# Editing an antibody against a rust fungus DUF4939 protein

The target is a DUF4939 domain-containing protein from Austropuccinia psidii MF-1, the myrtle rust fungus. The site combines helices and loops, presenting hydrophobic side chains, charged groups and exposed backbone.

Target sequence, which may cover just one domain: MGQLAQAVSSRDNSRAPECKNPSMKAPDSFDGTQAHKLRGFIQSCQLIFYNNPETFFSDRKKVLYSTSFLTGRSEKWIEPYLSNISNEDLSYPLNNWKLFETQSFTLFVNPNEVRKAG

Starting antibody Fv: VH: EVQLVESGGGLVQPGGSLRLSCAASGFTLNDDEIHWVRQAPGKGLEWVARIDLENGSTRYADSVKGRFTISADTSKNTAYLQMNSLRAEDTAVYYCSRLLFPNPGGLGVWGQGTLVTVSS VL: DIQMTQSPSSLSASVGDRVTITCRASQDFSGLVAWYQQKPGKAPKLLIYSNRRLQSGVPSRFSGSRSGTDFTLTISSLQPEDFATYYCQQGDEPPTTFGQGTKVEIK

This is the structural model for those sequences.
Amino acid sequence: MGQLAQAVSSRDNSRAPECKNPSMKAPDSFDGTQAHKLRGFIQSCQLIFYNNPETFFSDRKKVLYSTSFLTGRSEKWIEPYLSNISNEDLSYPLNNWKLFETQSFTLFVNPNEVRKAG
Amino acid sequence: EVQLVESGGGLVQPGGSLRLSCAASGFTLNDDEIHWVRQAPGKGLEWVARIDLENGSTRYADSVKGRFTISADTSKNTAYLQMNSLRAEDTAVYYCSRLLFPNPGGLGVWGQGTLVTVSS
Amino acid sequence: DIQMTQSPSSLSASVGDRVTITCRASQDFSGLVAWYQQKPGKAPKLLIYSNRRLQSGVPSRFSGSRSGTDFTLTISSLQPEDFATYYCQQGDEPPTTFGQGTKVEIK
């Protein structure tokens, strides 16, 4: 309660002032050429989702946010999926965080390591 | 064809009330965000309010908080902006707009606007 | 509490010129920026979403980028139909805020 913490209620809806989480730093871009940076990229995105669950309540919002920071090789991977952005199937990578994460690790962390899920 | 059409604007005295409507056609209002954005004559764009139709969450600009209420009636495929305690500085063209699903941060569908004039 | 300061407020340019418009955020933030074009008497039109992604139907001469707290809209070769007012918008942290606008005028 900001300025109206009283036992008697008032008509001004005297609830506590709206508190915002501190602004989060944007993730560094991931270009797909440095495998060791992928884990940090994913973790940065996940911290942002955790800090703003009102915005990131669906896997689709999480994935689309993350694709905004993909460049170079990683952008070329995701472009075909973005061209069919209206696909709402839960098995489609834009709609499924686990699948997006798993595919990114498969493609950009050790090309010979199949089945490694993040 | 996806469209938003605003209505309900007009001339109103200071302290008065007005309810704007935003009728959607070509899509169903059920799982995206509807925003109200206003533009005073000769001025820039000012965000006013939004409702997230999936969970009912609302947010307001500080300049209108406590005076304006955004809502939707999904059975009528229409969003509303109830404006109370109107002031001269509320004079503007009011646009409703739809957040481009599934892209956060972009208002991809706009109505043509409805003029609200608050004048004594 | 992210303020978007847009510059310049106006510019004059000729057809064929490269035009750059900048919005600066008051602090680093995790959010995304959209860009709009508005012609007199018309509703705004979305050009760029998610910092750099081109909206369907928008010509490829438009591009967006982010560097730190600076967000940039570039028109690579200005065309007669591009004379308009342009706005940036941050859409991640309510209250959502627009830049003040940049009017692009014919020289």

Numbering runs sequentially along each chain, not by an antibody scheme, and binder residues are marked heavy or light. Every structure and binding outcome here comes from computation rather than experiment. Each step edits the current lead, meaning the best design so far.

## Step 1: light S50T and light R53K

Compared with the starting design, this variant shows a large predicted loss of affinity. In CDR-L2, light S50 only grazes target S68, while light R53 forms a salt bridge with target E75 and a hydrogen bond to the backbone of target T67.

Lysine keeps the charge but lacks arginine's broad hydrogen-bonding head, which may matter here. However, the variant cannot be placed reliably on the target, and either edit could be responsible. Both are dropped.

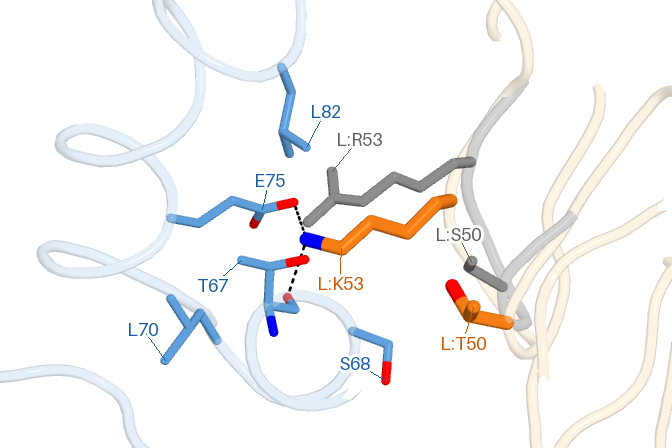
Light S50T and R53K near target T67, S68 and E75, with old side chains in gray, new ones in orange and target residues in blue. Dashes in these pictures mark polar contacts in a single prediction; some don't hold up in repeat predictions, and the text doesn't count them.

## Step 2: heavy D31N and light D92L

These edits are predicted to strengthen binding. Heavy position 31, in CDR-H1, has no lasting contact before or after. In CDR-L3, light D92 only brushes target N52, whereas the leucine rests against target Y65 and makes a backbone hydrogen bond to target T55.

A hydrophobic side chain plausibly suits that aromatic neighbor better than a carboxylate, although the edits are not tested separately. The variant becomes the current lead.

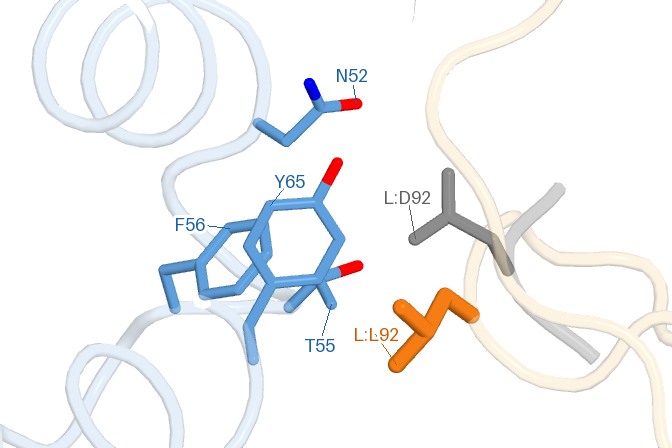
Light D92L beside target N52, T55, F56 and Y65.

## Step 3: light S30P and light L32F

This CDR-L1 variant is expected to lose affinity. Light S30 shares a backbone-to-backbone hydrogen bond with target M24. Proline stays against target M24 and I48 but loses that bond, consistent with its lack of an amide hydrogen.

Light F32 touches target Y65, S68 and F69 as the leucine does, but light L92 slips off target Y65. Either loss could contribute, and neither edit is kept.

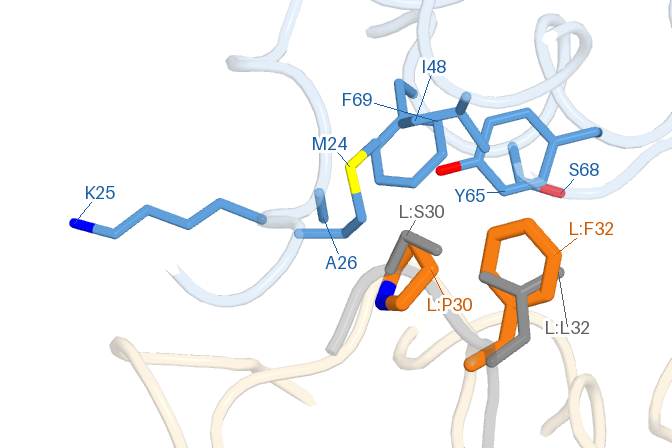
Light S30P and L32F among target M24, I48, Y65, S68 and F69.

## Step 4: heavy E54D and heavy F101K

The computed outcome is a strongly destabilized complex. Heavy E54, in CDR-H2, makes only glancing contact with target S58, while heavy F101, in CDR-H3, lies against target I85.

Putting a charge beside isoleucine may be costly, but no dependable pose emerges to confirm this or to excuse the shorter acid. The current lead stays.

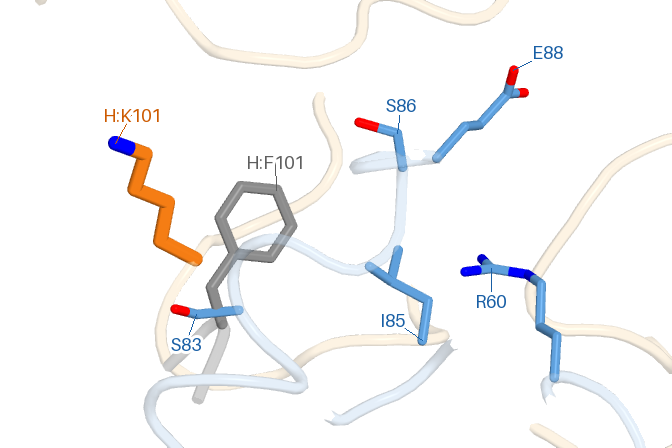
Heavy F101K near target R60, I85 and E88.

## Step 5: heavy F101Y and light L32R

Relative to the current lead, predicted affinity falls sharply. Heavy F101Y adds a hydroxyl to the ring beside target I85. Light L32R introduces a charge where leucine nestles among target Y65, S68 and F69.

Both edits make a hydrophobic contact more polar, a plausible cause, though the variant's binding geometry is too uncertain to read. Both are discarded.

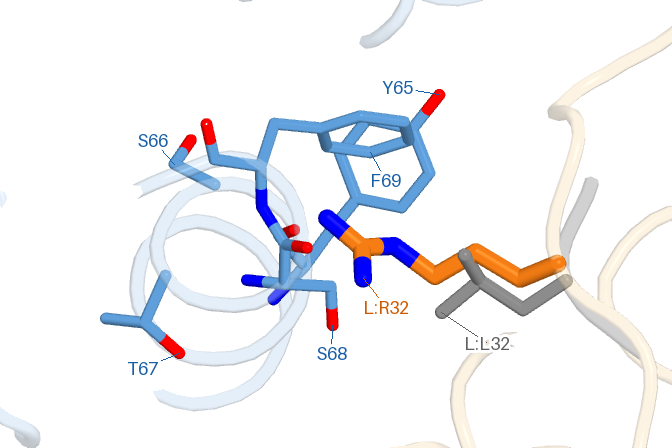
Light L32R near target Y65, S68 and F69, with the variant laid onto the earlier design's pose.

## Step 6: light D28Y and light L32M

These CDR-L1 edits greatly weaken modelled binding. Light D28 skims target S23 and K25, and tyrosine finds no stable partner. Light M32 keeps target S68 and F69 but loses target Y65.

The antibody also shifts. Light S30 loses its backbone bond with target M24 and its contact with target I48, and heavy S57 loses its hydrogen bond to target E54. New contacts from light R53 to target L70 and E75 apparently cannot compensate. Neither edit is retained.

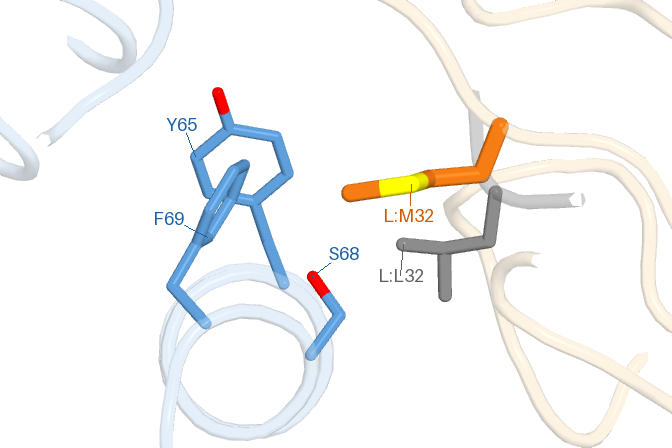
Light L32M beside target Y65, S68 and F69.

## Step 7: heavy R50K and heavy N55F

This CDR-H2 variant is expected to keep roughly the affinity of the current lead. Heavy R50K gives up a salt bridge with target E54. Heavy N55F keeps contact with target F57 and extends it to target E54.

Elsewhere, heavy D52 settles against target F57, while light L92 leaves target Y65. Gains and losses may simply cancel, and the current lead stands.

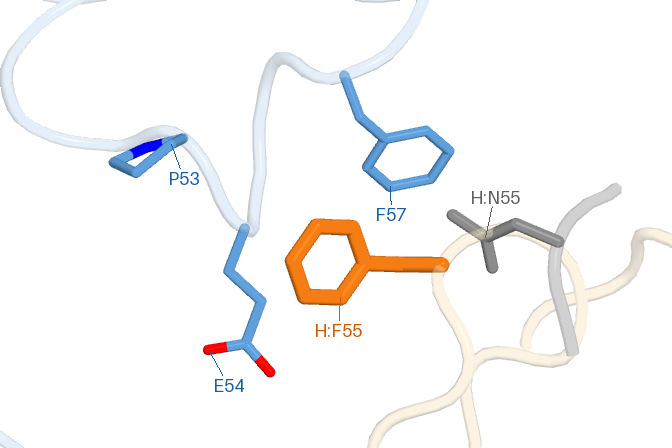
Heavy N55F beside target P53, E54 and F57.

## Step 8: heavy P102V

The predicted result is a less stable complex. In the current lead, heavy P102 in CDR-H3 has no persistent target contact. Valine reaches target I85, and heavy F101 gains contact with target R60.

These added contacts do not explain the decline, though proline's rigid ring may help shape the loop. The edit is not adopted.

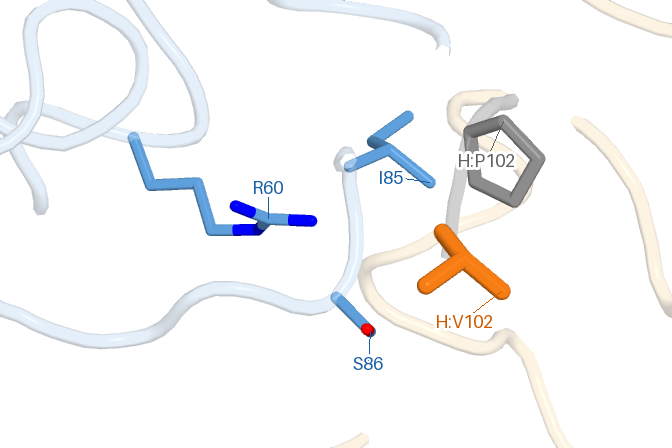
Heavy P102V near target R60, I85 and S86.

## Step 9: heavy F101L

Against the current lead, this binder shows about the same computed affinity. The phenylalanine contacts target I85, whereas leucine leans on target R60.

The position seems to tolerate a different hydrophobic side chain without needing a ring. With no clear gain, heavy F101 stays.

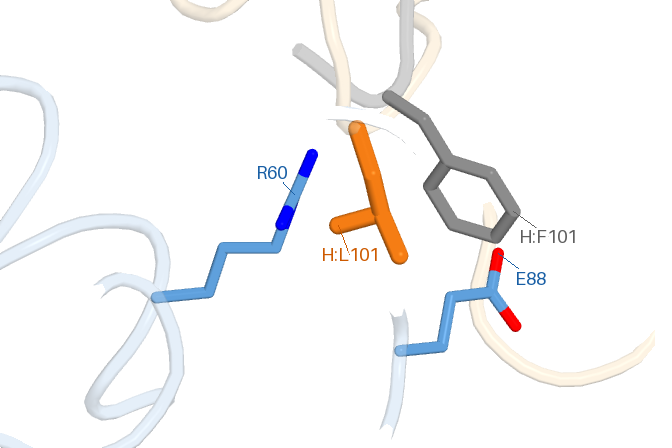
Heavy F101L near target R60 and E88, with the old binder laid onto the new pose.

## Step 10: heavy P102L and light L32Y

Together, these edits are predicted to weaken binding severely. Heavy L102 gains contact with target I85, and heavy F101 with target R60. Light Y32, however, holds only target Y65, losing target S68 and F69.

Tyrosine may be too bulky or polar for this patch, but removing the proline could also contribute. The current lead is unchanged.

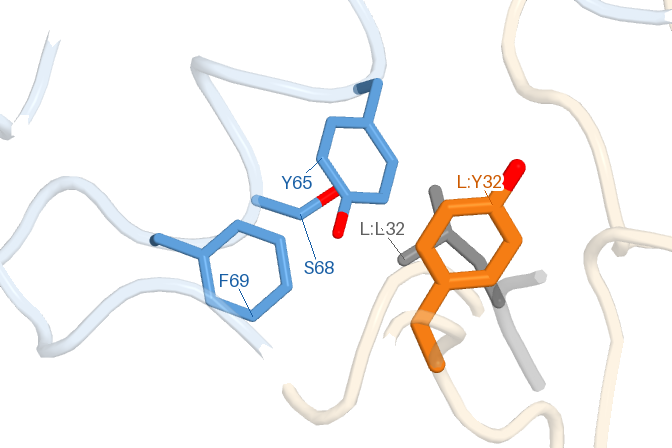
Light L32Y beside target Y65, S68 and F69.

## Step 11: heavy P102V and light E93L

This variant is expected to gain affinity. In CDR-L3, light E93 hardly reaches target N52, but leucine fits against target N52, T55 and F56. Heavy V102 again meets target I85, and heavy F101 picks up target K61.

Heavy P102V alone is unfavorable on the same lead in step 8, so the improvement points to light E93L, at least alongside the valine. Leucine probably covers this partly nonpolar patch better than glutamate, which prefers water. Both edits enter the current lead.

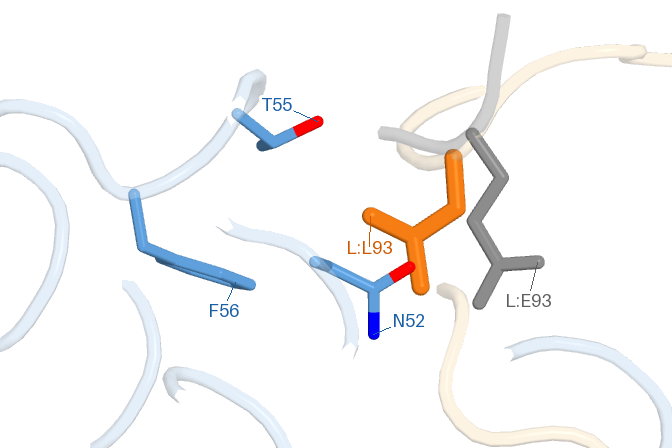
Light E93L beside target N52, T55 and F56.

## Step 12: heavy E54Y and light S30F

The modelled complex is greatly destabilized. Heavy position 54 touches target F57 with either side chain. Light F30 adds packing against target N52 and Y65 but loses the backbone bond with target M24.

Also gone are the heavy D52 salt bridge with target K61, the heavy N55 hydrogen bond to the backbone of target E54, and the light L93 contact with target N52. Extra bulk seems a poor trade for these interactions, and both edits are rejected.

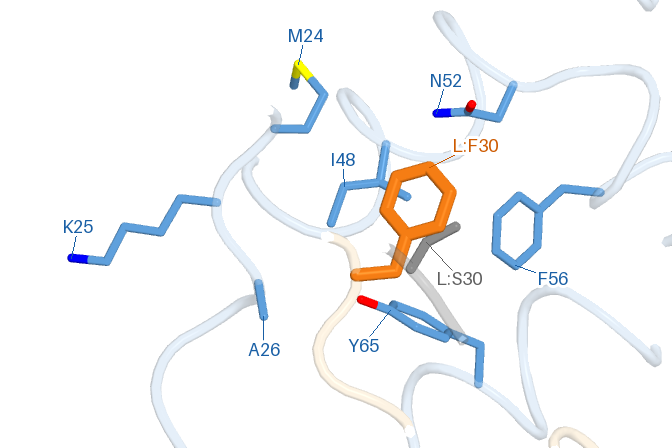
Light S30F among target M24, I48, N52, F56 and Y65.

## Step 13: heavy N103R

Compared with the current lead, this binder shows a predicted gain in affinity. Neither side chain at this CDR-H3 position holds a contact with the target. Elsewhere, light R66, in the framework, gains a hydrogen bond to the backbone of target P27.

Local contacts offer no explanation, so the effect may be indirect, through charge or loop shape. The edit is carried forward.

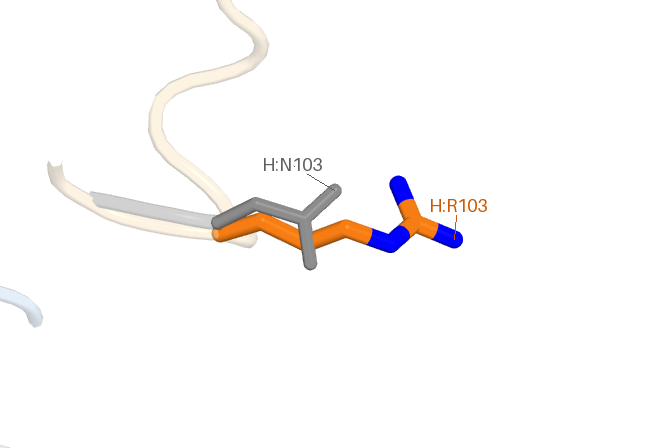
Heavy N103R, with no target residue close enough to be drawn.

## Step 14: heavy S57R and light R52S

This pair sharply weakens predicted binding. In CDR-H2, heavy R57 still touches target E54 but lacks the serine's hydrogen bond. In CDR-L2, light R52S removes a salt bridge with target E75 and a hydrogen bond to the backbone of target L70, presumably because serine is short and neutral.

The antibody repositions, bringing light L92 against target T55 but breaking bonds from light S30 and R66 to the backbone of target M24 and P27, respectively. Neither edit is kept.

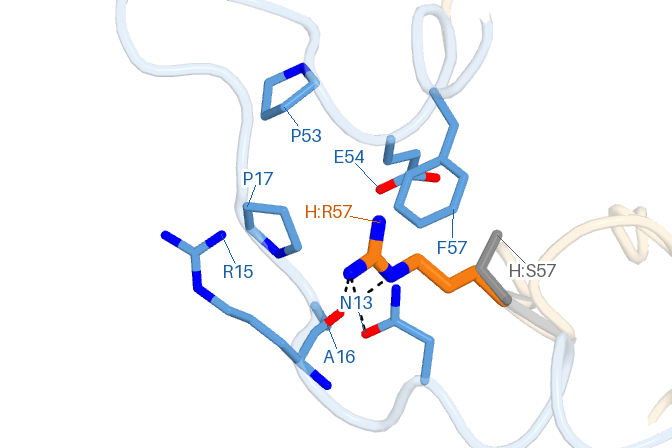
Heavy S57R near target P53, E54 and F57, with the old binder laid onto the new pose.

## Step 15: heavy V102L

This variant is expected to lose affinity. Leucine contacts target I85 just as valine does, while light R66 loses its bond to target P27.

The longer side chain finds no new partner and may nudge the fit elsewhere. Valine stays.

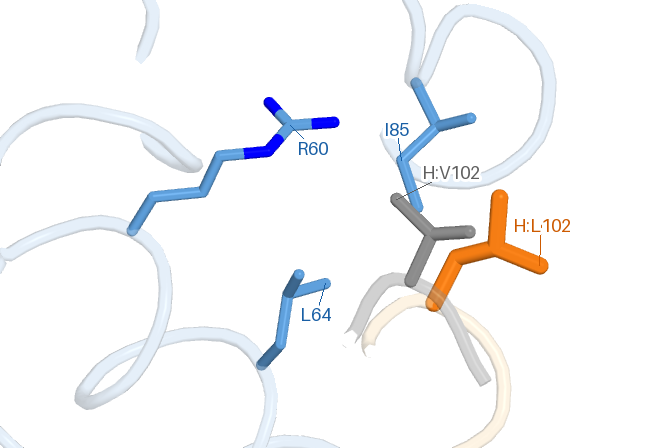
Heavy V102L near target R60, L64 and I85.

## Step 16: heavy P104H and light Q27L

The computed outcome is a destabilized complex. In CDR-H3, heavy P104 rests on target L64. Histidine keeps that contact, adds target S68, and hydrogen-bonds to both. In CDR-L1, light Q27L gives up a faint contact with target S23.

Meanwhile, light F29 loses its backbone bond with target A26, and light S30 its hydrogen bonds with target M24. This probably outweighs the gains, though either edit could cause it. Both are dropped.

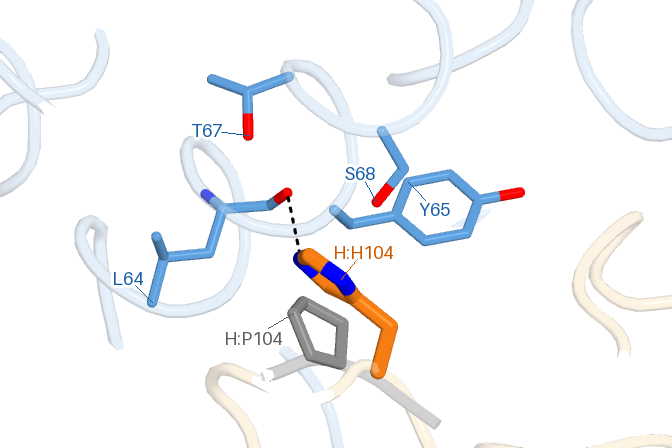
Heavy P104H beside target L64, Y65, T67 and S68.

## The final design

The best design is the lead from step 13, predicted to bind far better than the start. It carries heavy D31N, P102V and N103R, plus light D92L and E93L.

Final sequence: VH: EVQLVESGGGLVQPGGSLRLSCAASGFTLNNDEIHWVRQAPGKGLEWVARIDLENGSTRYADSVKGRFTISADTSKNTAYLQMNSLRAEDTAVYYCSRLLFVRPGGLGVWGQGTLVTVSS VL: DIQMTQSPSSLSASVGDRVTITCRASQDFSGLVAWYQQKPGKAPKLLIYSNRRLQSGVPSRFSGSRSGTDFTLTISSLQPEDFATYYCQQGLLPPTTFGQGTKVEIK

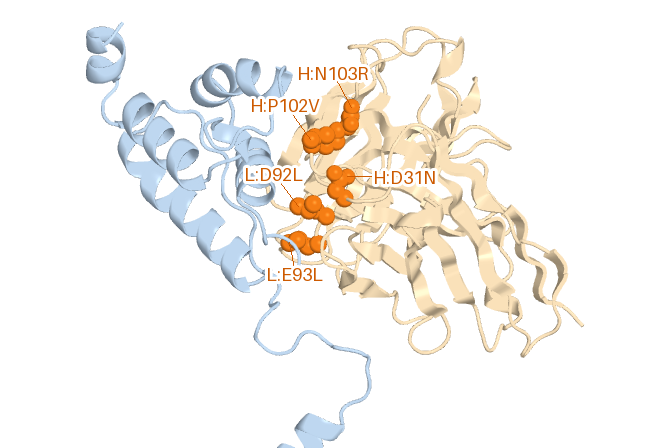
The final complex, with the target in pale blue, the binder in pale orange and side chains that differ from the start as orange spheres.

## What this target wants from a binder

The predictions favor medium-sized hydrophobic side chains on the light chain: L32 against target Y65, S68 and F69, light L92 against target Y65, and light L93 against target N52, T55 and F56. Every variant replacing light L32 fares worse, though each carries a second edit.

They also favor preserving the polar contacts. Light F29 and S30 pair with the target backbone at M24 and A26, while light R52 and R53 engage target E75 and nearby backbone. Heavy R50, S57 and R59 hold target E54, although one variant loses the heavy R50 bridge at little net cost. Heavy D52 pairs with target K61.

In CDR-H3, heavy 101 accepts phenylalanine or leucine, and heavy 103 favors arginine over asparagine. At heavy 102, single edits rank proline above valine and valine above leucine, even though the final design carries valine.

The predictions argue against putting charge on the hydrophobic patches, replacing the CDR-L2 arginines, or adding contacts at the expense of the CDR-L1 backbone pairing.